User: The target is phosphopantetheine adenylyltransferase from unclassified Gammaproteobacteria: MKEKAMYPGSFDPFTKGHEDIVRRISNFFSEVIISVVDKPNKKILFSTKERVEMIESIFDDLPKIKVISYKGLTASFAKNNNISVMIRGIRSISDYEYEYDLAALNKQIAPNIETIFLSTSEKYKSISSSHVKELALLDGDVSKFLHPTVASKLVEKLGQINEN

The starting minibinder is: NDDDDELRAKYFSIYEGLVLLLRLFKERAEEVDDDDNEKVLEDVIEFFNDVREIFEKELGVNDPEDEVRRRFDEEVERVRQ

Computed backbone of the complex, before any changes:
């Protein structure tokens, strides 16, 4: 298997749904690059460094999984890193419509890249990073949706923000 | 009609991505012949079913013989040989 894939996203934070997709696709590629977007105008809870480090800790059992942050156009990053496949997760038709349009734009920039749209397994289908953050703010249990390290970091981070 | 054709083309695009995964699975199976190959194939089938369920739930698809589903099943059988 010679193909390299990327899995781009904000991952703020990385969820068990994201982990599910990465572990299942790892069998199809020589390398999977979890590509953490460094985008300054987003409402981001965790710094880029924090997001990269948390994801790295989840996949220390799988050496073919790399975690890299990037700035700028996702398609340019893919082209510059010899990535042939981009993996995008969808949970709804509206997700897909947005991702389909974005993939068309990316194809104009990097014509050799193919975008594959996947959904997480039913167990994790209703969970987004935003929903998990909201659940944690309401003192809900996030352990079903996050790796233990990520869950701990989320609770700690939200406690720091609310101290005023 | 034109909206239906556009939505069908978008659904078919998902199928094309999953066919690429099936081809990558075939490469793996040619390099490694073990029991894990069946699990990897099942992951592709599960990916397809998960995405199909999104479309069925939100579009109210009433056609029990979805052309995309039939073509995907044919590709799966071809890969299994």
């Amino acid at each position: 298997m010679k193909e390299k894939a990327m899995y781009p996203g904000s991952f703020d934070p990385f969820t068990k749904g994201h982990e599910d997709i990465v572990r299942r696709i790892s069998n199809f590629f020589s390398e999977v690059i979890i590509s953490v977007v460094d985008k300054p105008n987003k409402k981001i809870l965790f710094s880029t460094k924090e997001r990269v480090e948390m994801i790295e800790s989840i996949f220390d059992d799988l050496p073919k999984i790399k975690v890299i942050s990037y700035k700028g156009l996702t398609a340019s990053f893919a082209k510059n890193n010899n990535i042939s496949v981009m993996i995008r997760g969808i949970r709804s038709i509206s997700d897909y419509e947005y991702e389909y349009d974005l993939a068309a734009l990316n194809k104009q920039i990097a014509p050799n890249i193919e975008t594959i749209f996947l959904s997480t397994s039913e167990k994790y289908k209703s969970i987004s990073s935003s929903h998990v953050k909201e659940l944690a703010l309401l003192d809900g249990d996030v352990s079903k949706f996050l790796h233990p390290t990520v869950a701990s970091k989320l609770v700690e981070k939200l406690g720091q923000i609310n101290e005023n | 009609n034109d909206d239906d054709d556009e939505l069908r083309a978008k659904y078919f695009s998902i199928y094309e991505g999953l066919v690429l995964l099936l081809r990558l699975f075939k490469e793996r199976a040619e390099e490694v012949d073990d029991d894990d190959n069946e699990k990897v194939l099942e992951d592709v089938i599960e990916f397809f079913n998960d995405v199909r369920e999104i479309f069925e739930k939100e579009l109210g698809v009433n056609d029990p013989e979805d052309e995309v589903r039939r073509r995907f099943d044919e590709e799966v059988e071809r890969v299994r040989q």

How does it sit?

Expert: Two binder helices cover a largely hydrophobic surface. The first runs across target Tyr96, Tyr100, Ile116, Phe28 and Phe29. The second meets target Phe28, Leu118 and the Ile90 to Ile93 stretch, with salt bridges to Arg24 and Lys125. All structures and outcomes here are computed predictions, untested by experiment.

User: The first step is Glu16Arg + Leu24Phe + Phe25Tyr + Asp50Gly. Binder Leu24 and Phe25 touch target Phe28, Leu24 also Phe29. Asp50 skims the target around Glu122, and Glu16 has no steady partner. What happens?

Expert: The combination is predicted to be helpful and becomes the incumbent. Phe24 additionally reaches target Glu3 and Val85, while Tyr25 only brushes Phe28. Removing an acid near target Glu122 may ease repulsion, but no single replacement can take the credit.

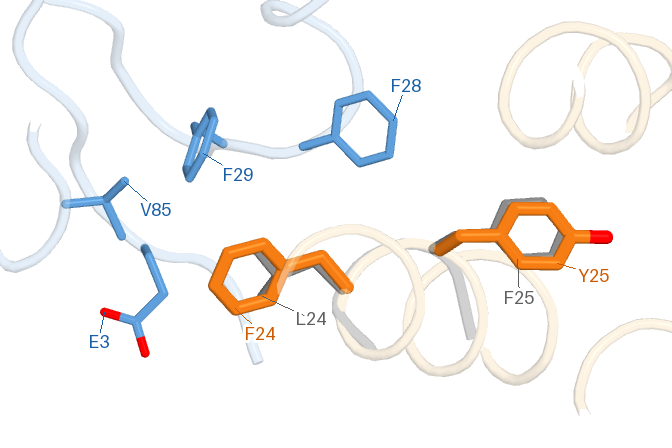
Leu24Phe and Phe25Tyr beside target Glu3, Phe28, Phe29 and Val85, with old side chains gray, new ones orange and target residues blue. Throughout, dashed lines are the polar contacts of just the one model drawn; only those that persist from model to model count as bonds in the text.

User: Phe12Glu + Phe24Leu + Pro64Ala? Of these, only Phe24 steadily touches the target, at Glu3, Phe28, Phe29 and Val85.

Expert: This is predicted to stabilize the complex, so it is carried forward. Restored Leu24 keeps target Phe28 and Phe29, suggesting the ring's extra reach is dispensable. Glu12 and Ala64 stay off the interface, and the contacts don't explain the gain.

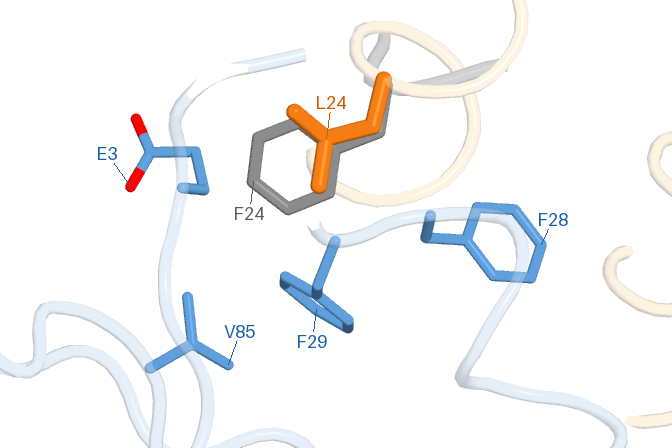
Phe24Leu with target Glu3, Phe28, Phe29 and Val85.

User: What about Ser13Tyr + Leu20Arg + Arg28Leu + Phe47Gln? On the target, Ser13 meets Tyr100, Leu20 meets Glu114 and Ile116, Arg28 meets Met1, and Phe47 meets Arg24, Ile25 and Leu118.

Expert: The step is predicted to be very harmful and is dropped. Tyr13 gains target Thr115 and Phe117, but Arg20 trades its packing for a salt bridge to Glu3, and Gln47 loses Arg24 and Ile25. Polar side chains probably cover this hydrophobic surface poorly.

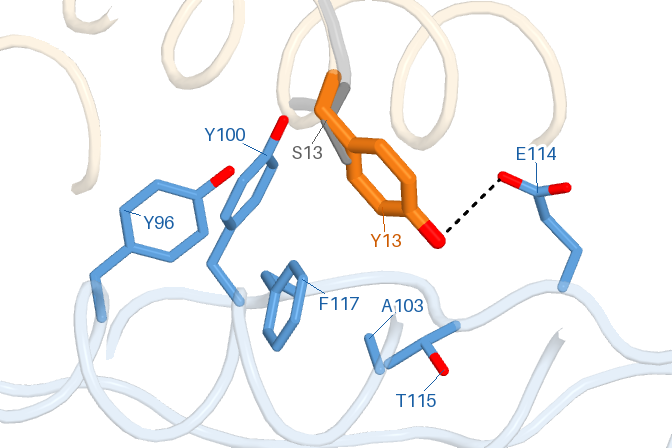
Ser13Tyr with target Tyr96, Tyr100, Thr115 and Phe117.

User: Leu21Phe + Val40Asp + Val44Thr? All three old residues rest against target Phe28, with Leu21 also touching Phe29 and Ile116, and Val40 touching Asn27.

Expert: They are predicted to destabilize the complex severely, so the incumbent stays. No reliable binding arrangement emerges. Crowding at binder position 21 and added polarity against target Phe28 are plausible causes.

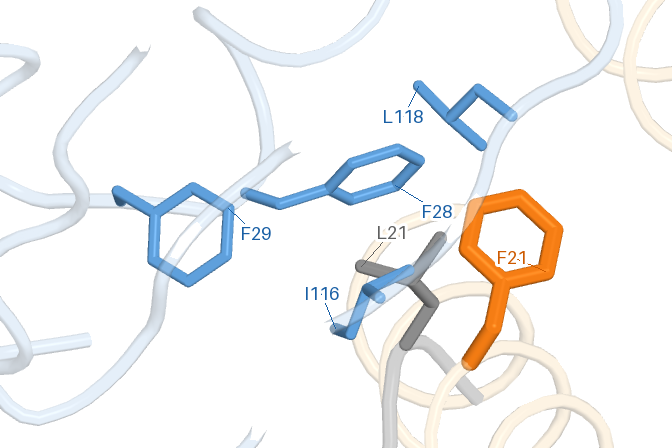
Leu21Phe with target Phe28, Phe29, Ile116 and Leu118.

User: How does Lys10Arg + Val44Tyr fare? Lys10 lies against target Tyr96 and Tyr100 and pairs with Glu97, while Val44 touches Phe28.

Expert: The pair is predicted to be very harmful and is discarded. Both new residues keep the old partners, so the contacts offer no explanation. Tyrosine may be too bulky for the valine's space.

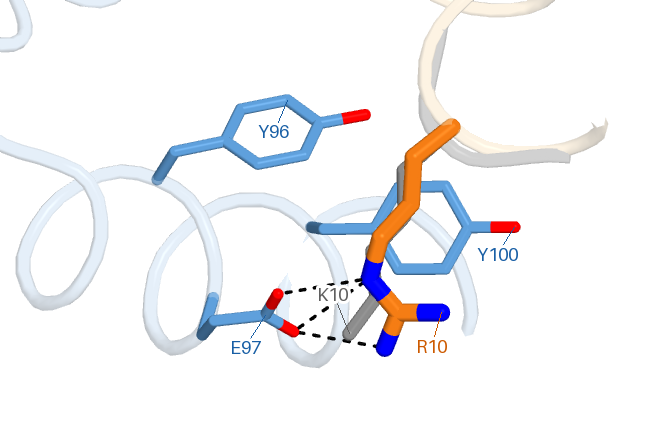
Lys10Arg with target Tyr96, Glu97 and Tyr100.

User: Take Leu24Val + Val40Leu + Ile54Leu + Phe55Val. Leu24 touches target Phe28 and Phe29, Val40 touches Asn27 and Phe28, Ile54 lines Ile90 through Ile93, and Phe55 meets Ile93 and Tyr96.

Expert: These are predicted to destabilize the complex greatly and are not kept. Leu40 holds its partners, but Val24 loses target Phe29, Leu54 loses Ile93, and Val55 has no steady contact. Hydrophobicity alone seems insufficient without the right reach and shape.

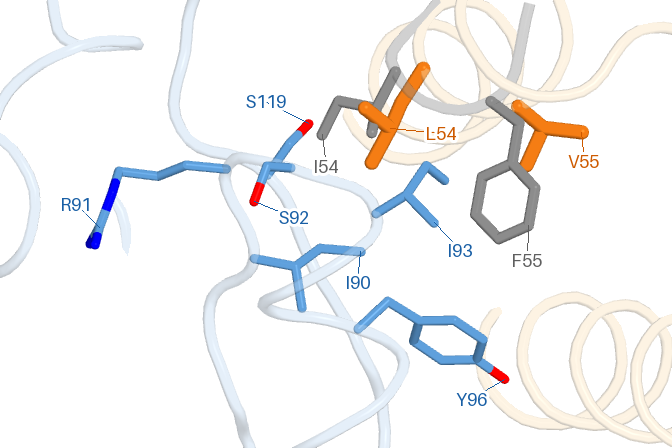
Ile54Leu and Phe55Val with target Ile90, Arg91, Ser92, Ile93 and Tyr96.

User: Ala9Leu + Ser13Gln + Glu53Leu + Ile54Lys? Ala9 grazes target Tyr100 and Ser13 rests on it. Glu53 pairs with target Lys125, and Ile54 lines Ile90 through Ile93.

Expert: The incumbent remains, as this is predicted to be harmful. Gln13 adds a hydrogen bond to the target Thr115 backbone, but Leu53 loses the salt bridge and Lys54 retains only Arg91. A positive charge probably suits that partly hydrophobic, partly basic site poorly.

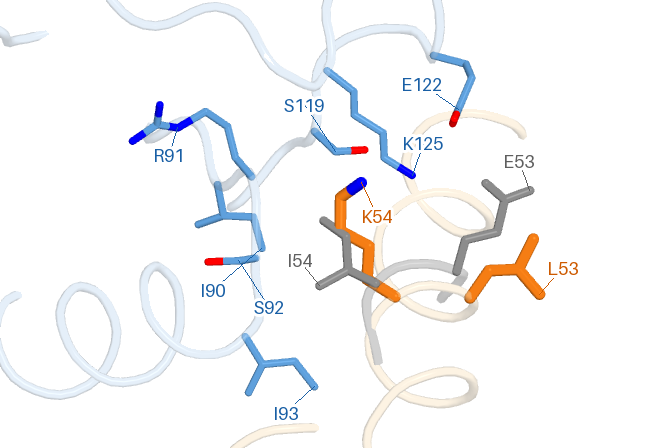
Ile54Lys and Glu53Leu with target Ile90, Arg91, Ile93, Glu122 and Lys125.

User: And Arg52Met + Leu59Phe? Arg52 has no steady partner, and Leu59 touches target Ile93.

Expert: The pair is predicted to be helpful and becomes the incumbent. Phe59 stays against target Ile93, perhaps covering it more fully, while Met52 remains off the interface. Binder Ser13 gains a hydrogen bond to target Tyr96, though Lys10 loses Tyr100. Neither replacement's share is isolated.

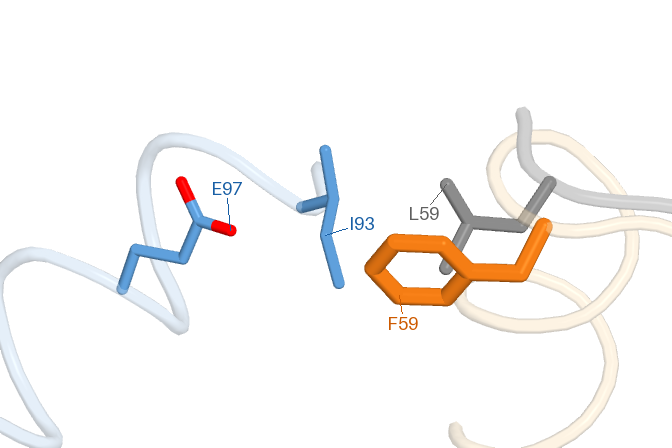
Leu59Phe with target Ile93 and Glu97.

User: Val44Ala + Phe47Leu + Phe59Trp? Val44 touches target Phe28, Phe47 spans Arg24, Ile25 and Leu118, and Phe59 meets Ile93.

Expert: This is predicted to destabilize the complex and is set aside. Trp59 adds target Tyr96 and Ala44 keeps Phe28, but Leu47 no longer reaches Ile25. The smaller side chains may leave the interface underfilled.

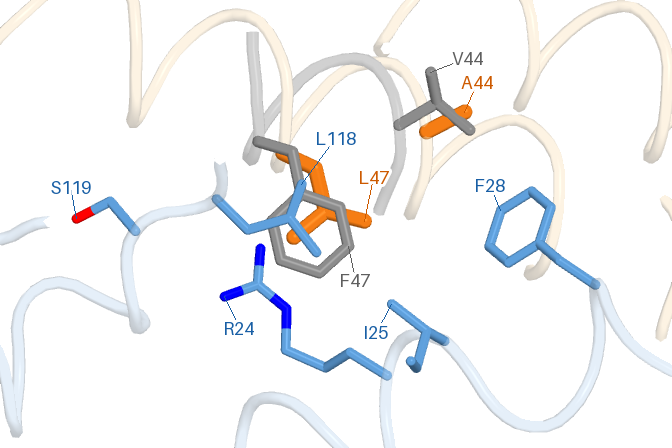
Phe47Leu and Val44Ala with target Arg24, Ile25, Phe28 and Leu118.

User: What of Leu18Glu + Arg23Phe + Leu24Tyr + Phe59Trp? Leu18 touches target Leu118, Leu24 touches Glu3, Phe28 and Phe29, and Phe59 touches Ile93. Arg23 has no steady partner.

Expert: The set is predicted to be harmless but no improvement, so the incumbent stands. Tyr24 adds target Val85, Glu18 only skims Phe117 and Leu118, and Phe23 finds no partner. Trp59 keeps Ile93, and its tolerance here hints that the previous loss arose at binder position 44 or 47.

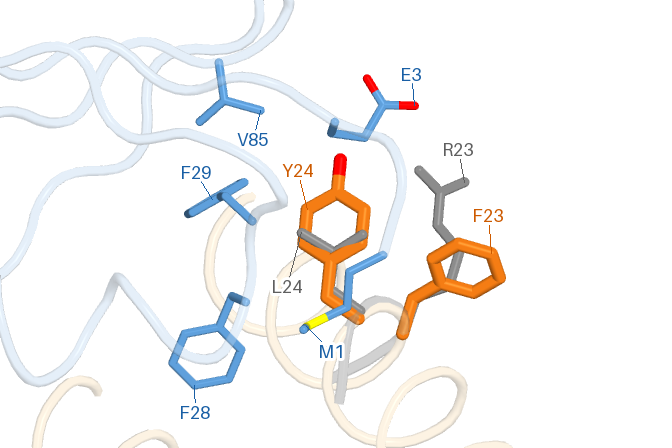
Leu24Tyr and Arg23Phe with target Glu3, Phe28, Phe29 and Val85.

User: Lys10Arg + Phe47Ala? Lys10 engages target Tyr96 and Glu97, and Phe47 covers Arg24, Ile25 and Leu118.

Expert: Together they are predicted to be harmful and are not retained. Arg10 keeps its partners and adds target Tyr100, whereas Ala47 hardly reaches the target. Binder Asp43 and Glu46 also lose their salt bridges to target Arg24, so the ring may help position that arginine.

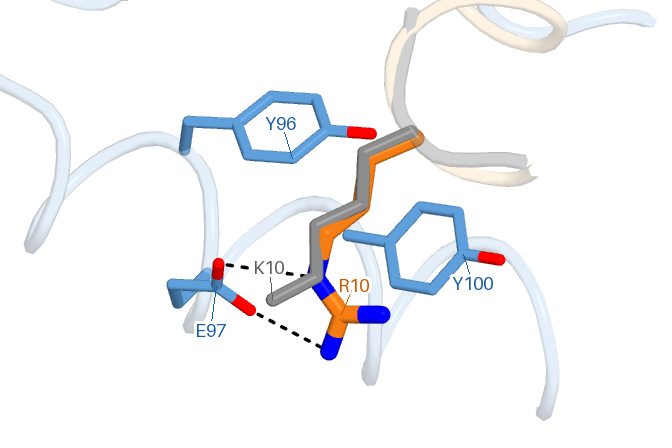
Lys10Arg with target Tyr96, Glu97 and Tyr100.

User: How about Leu18Met + Glu46Tyr? Leu18 touches target Leu118, and Glu46 pairs with Arg24.

Expert: The change is predicted to be harmless, with no real gain, and the incumbent is unchanged. Met18 makes only glancing contact. Tyr46 lies along target Arg24, Thr120 and Ser121, hydrogen bonding to Asp20 and the Ser121 backbone, which may offset the lost salt bridge.

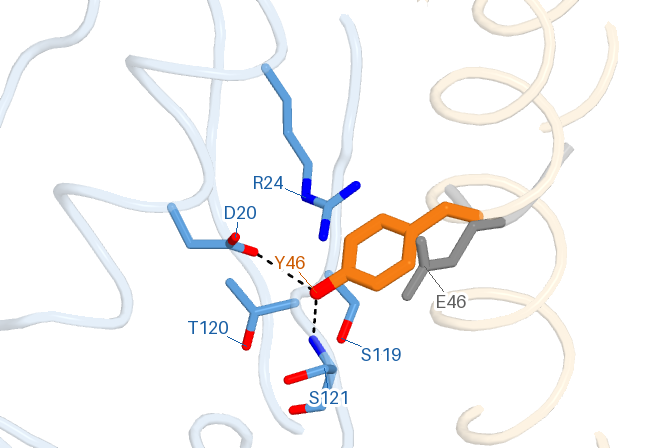
Glu46Tyr with target Asp20, Arg24, Thr120 and Ser121.

User: Gly17Asp + Phe47Met? Gly17 just brushes target Ile116, while Phe47 covers Arg24, Ile25 and Leu118.

Expert: These are predicted to destabilize the complex sharply and are dropped. Met47 misses target Ile25. Asp17 presses against Ile116 and hydrogen bonds to the Phe117 backbone, while binder Lys10 loses its bonds to target Tyr96 and Glu97. A charged side chain in glycine's place may displace the first helix.

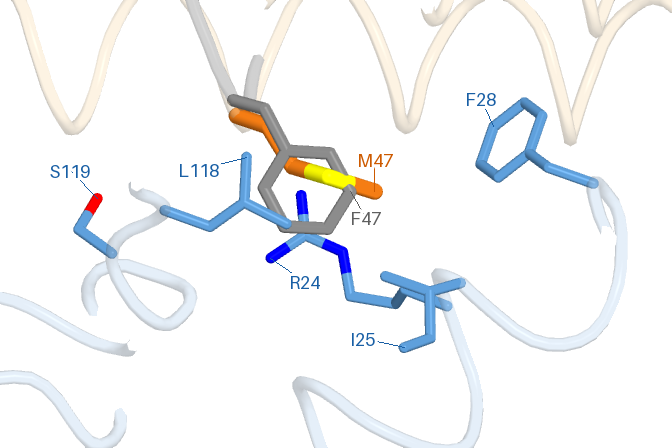
Phe47Met with target Arg24, Ile25 and Leu118.

User: Ile14Phe + Tyr25Gln + Phe47Tyr + Phe59Leu? Ile14 touches target Tyr96 and Phe117, Tyr25 touches Phe28, Phe47 has the same partners as before, and Phe59 touches Ile93.

Expert: The step is predicted to be harmful, leaving the incumbent in place. Tyr47 and Leu59 keep the old partners, but Phe14 loses target Phe117 and Gln25 scarcely meets Phe28. Those losses may contribute, as may a hydroxyl in hydrophobic surroundings at binder position 47.

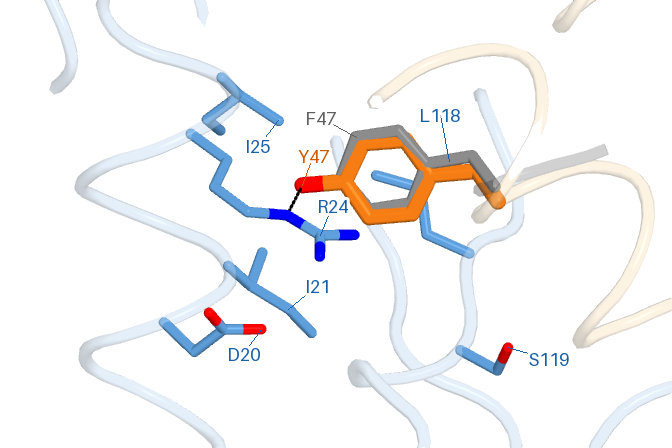
Phe47Tyr with target Asp20, Arg24, Ile25 and Leu118.

User: Arg28Tyr + Phe47Val + Glu58Lys + Phe59Asp? Arg28 now hydrogen bonds to the target Asn27 backbone, Phe47 covers Arg24, Ile25 and Leu118, and Glu58 and Phe59 touch Ile93.

Expert: This is predicted to be severely harmful and is discarded. The binder has no dependable modelled placement, so new contacts cannot be read. Shrinking Phe47 and putting an acid against target Ile93 are likely liabilities.

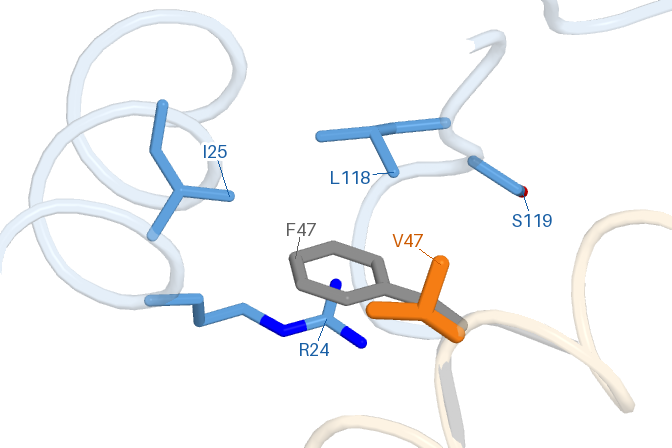
Phe47Val with target Arg24, Ile25, Leu118 and Ser119.

User: Which design is best overall?

Expert: The incumbent from step eight, carrying Phe12Glu + Glu16Arg + Phe25Tyr + Asp50Gly + Arg52Met + Leu59Phe + Pro64Ala. It is predicted to be far better than the start, with a confidently modelled interface in which binder Arg16 pairs with target Glu114.

Its sequence is: NDDDDELRAKYESIYRGLVLLLRLYKERAEEVDDDDNEKVLEDVIEFFNGVMEIFEKEFGVNDAEDEVRRRFDEEVERVRQ

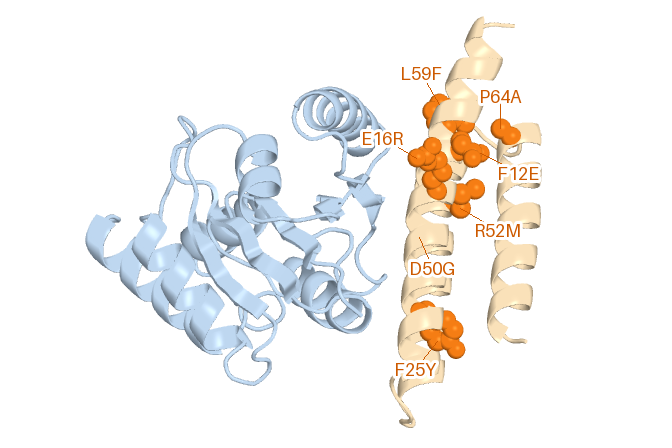
The final complex, with the target pale blue, the binder pale orange and side chains that differ from the start as orange spheres.

User: What does this target want from a binder?

Expert: The predictions favor closely fitted hydrophobic side chains, though replacements always come in groups, so individual roles are inferred. Binder Phe47 covers target Arg24, Ile25 and Leu118, and every step replacing it fares worse. Binder Leu21, Val40 and Val44 surround target Phe28, with leucine or an aromatic ring at position 24. Binder Ile54, Phe55 and a large hydrophobic residue at 59 cover target Ile90 through Ile93, while Ile14 and Leu20 meet target Phe117 and Ile116.

At the edges, the predictions favor binder Lys10, Asp43 and Glu53 opposite target Glu97, Arg24 and Lys125, and small residues at binder positions 17 and 50. Binder positions 18 and 46 appear more tolerant. They disfavor charges within the hydrophobic patches, shrinking Phe47 or Phe55, and added bulk at binder positions 21 and 44.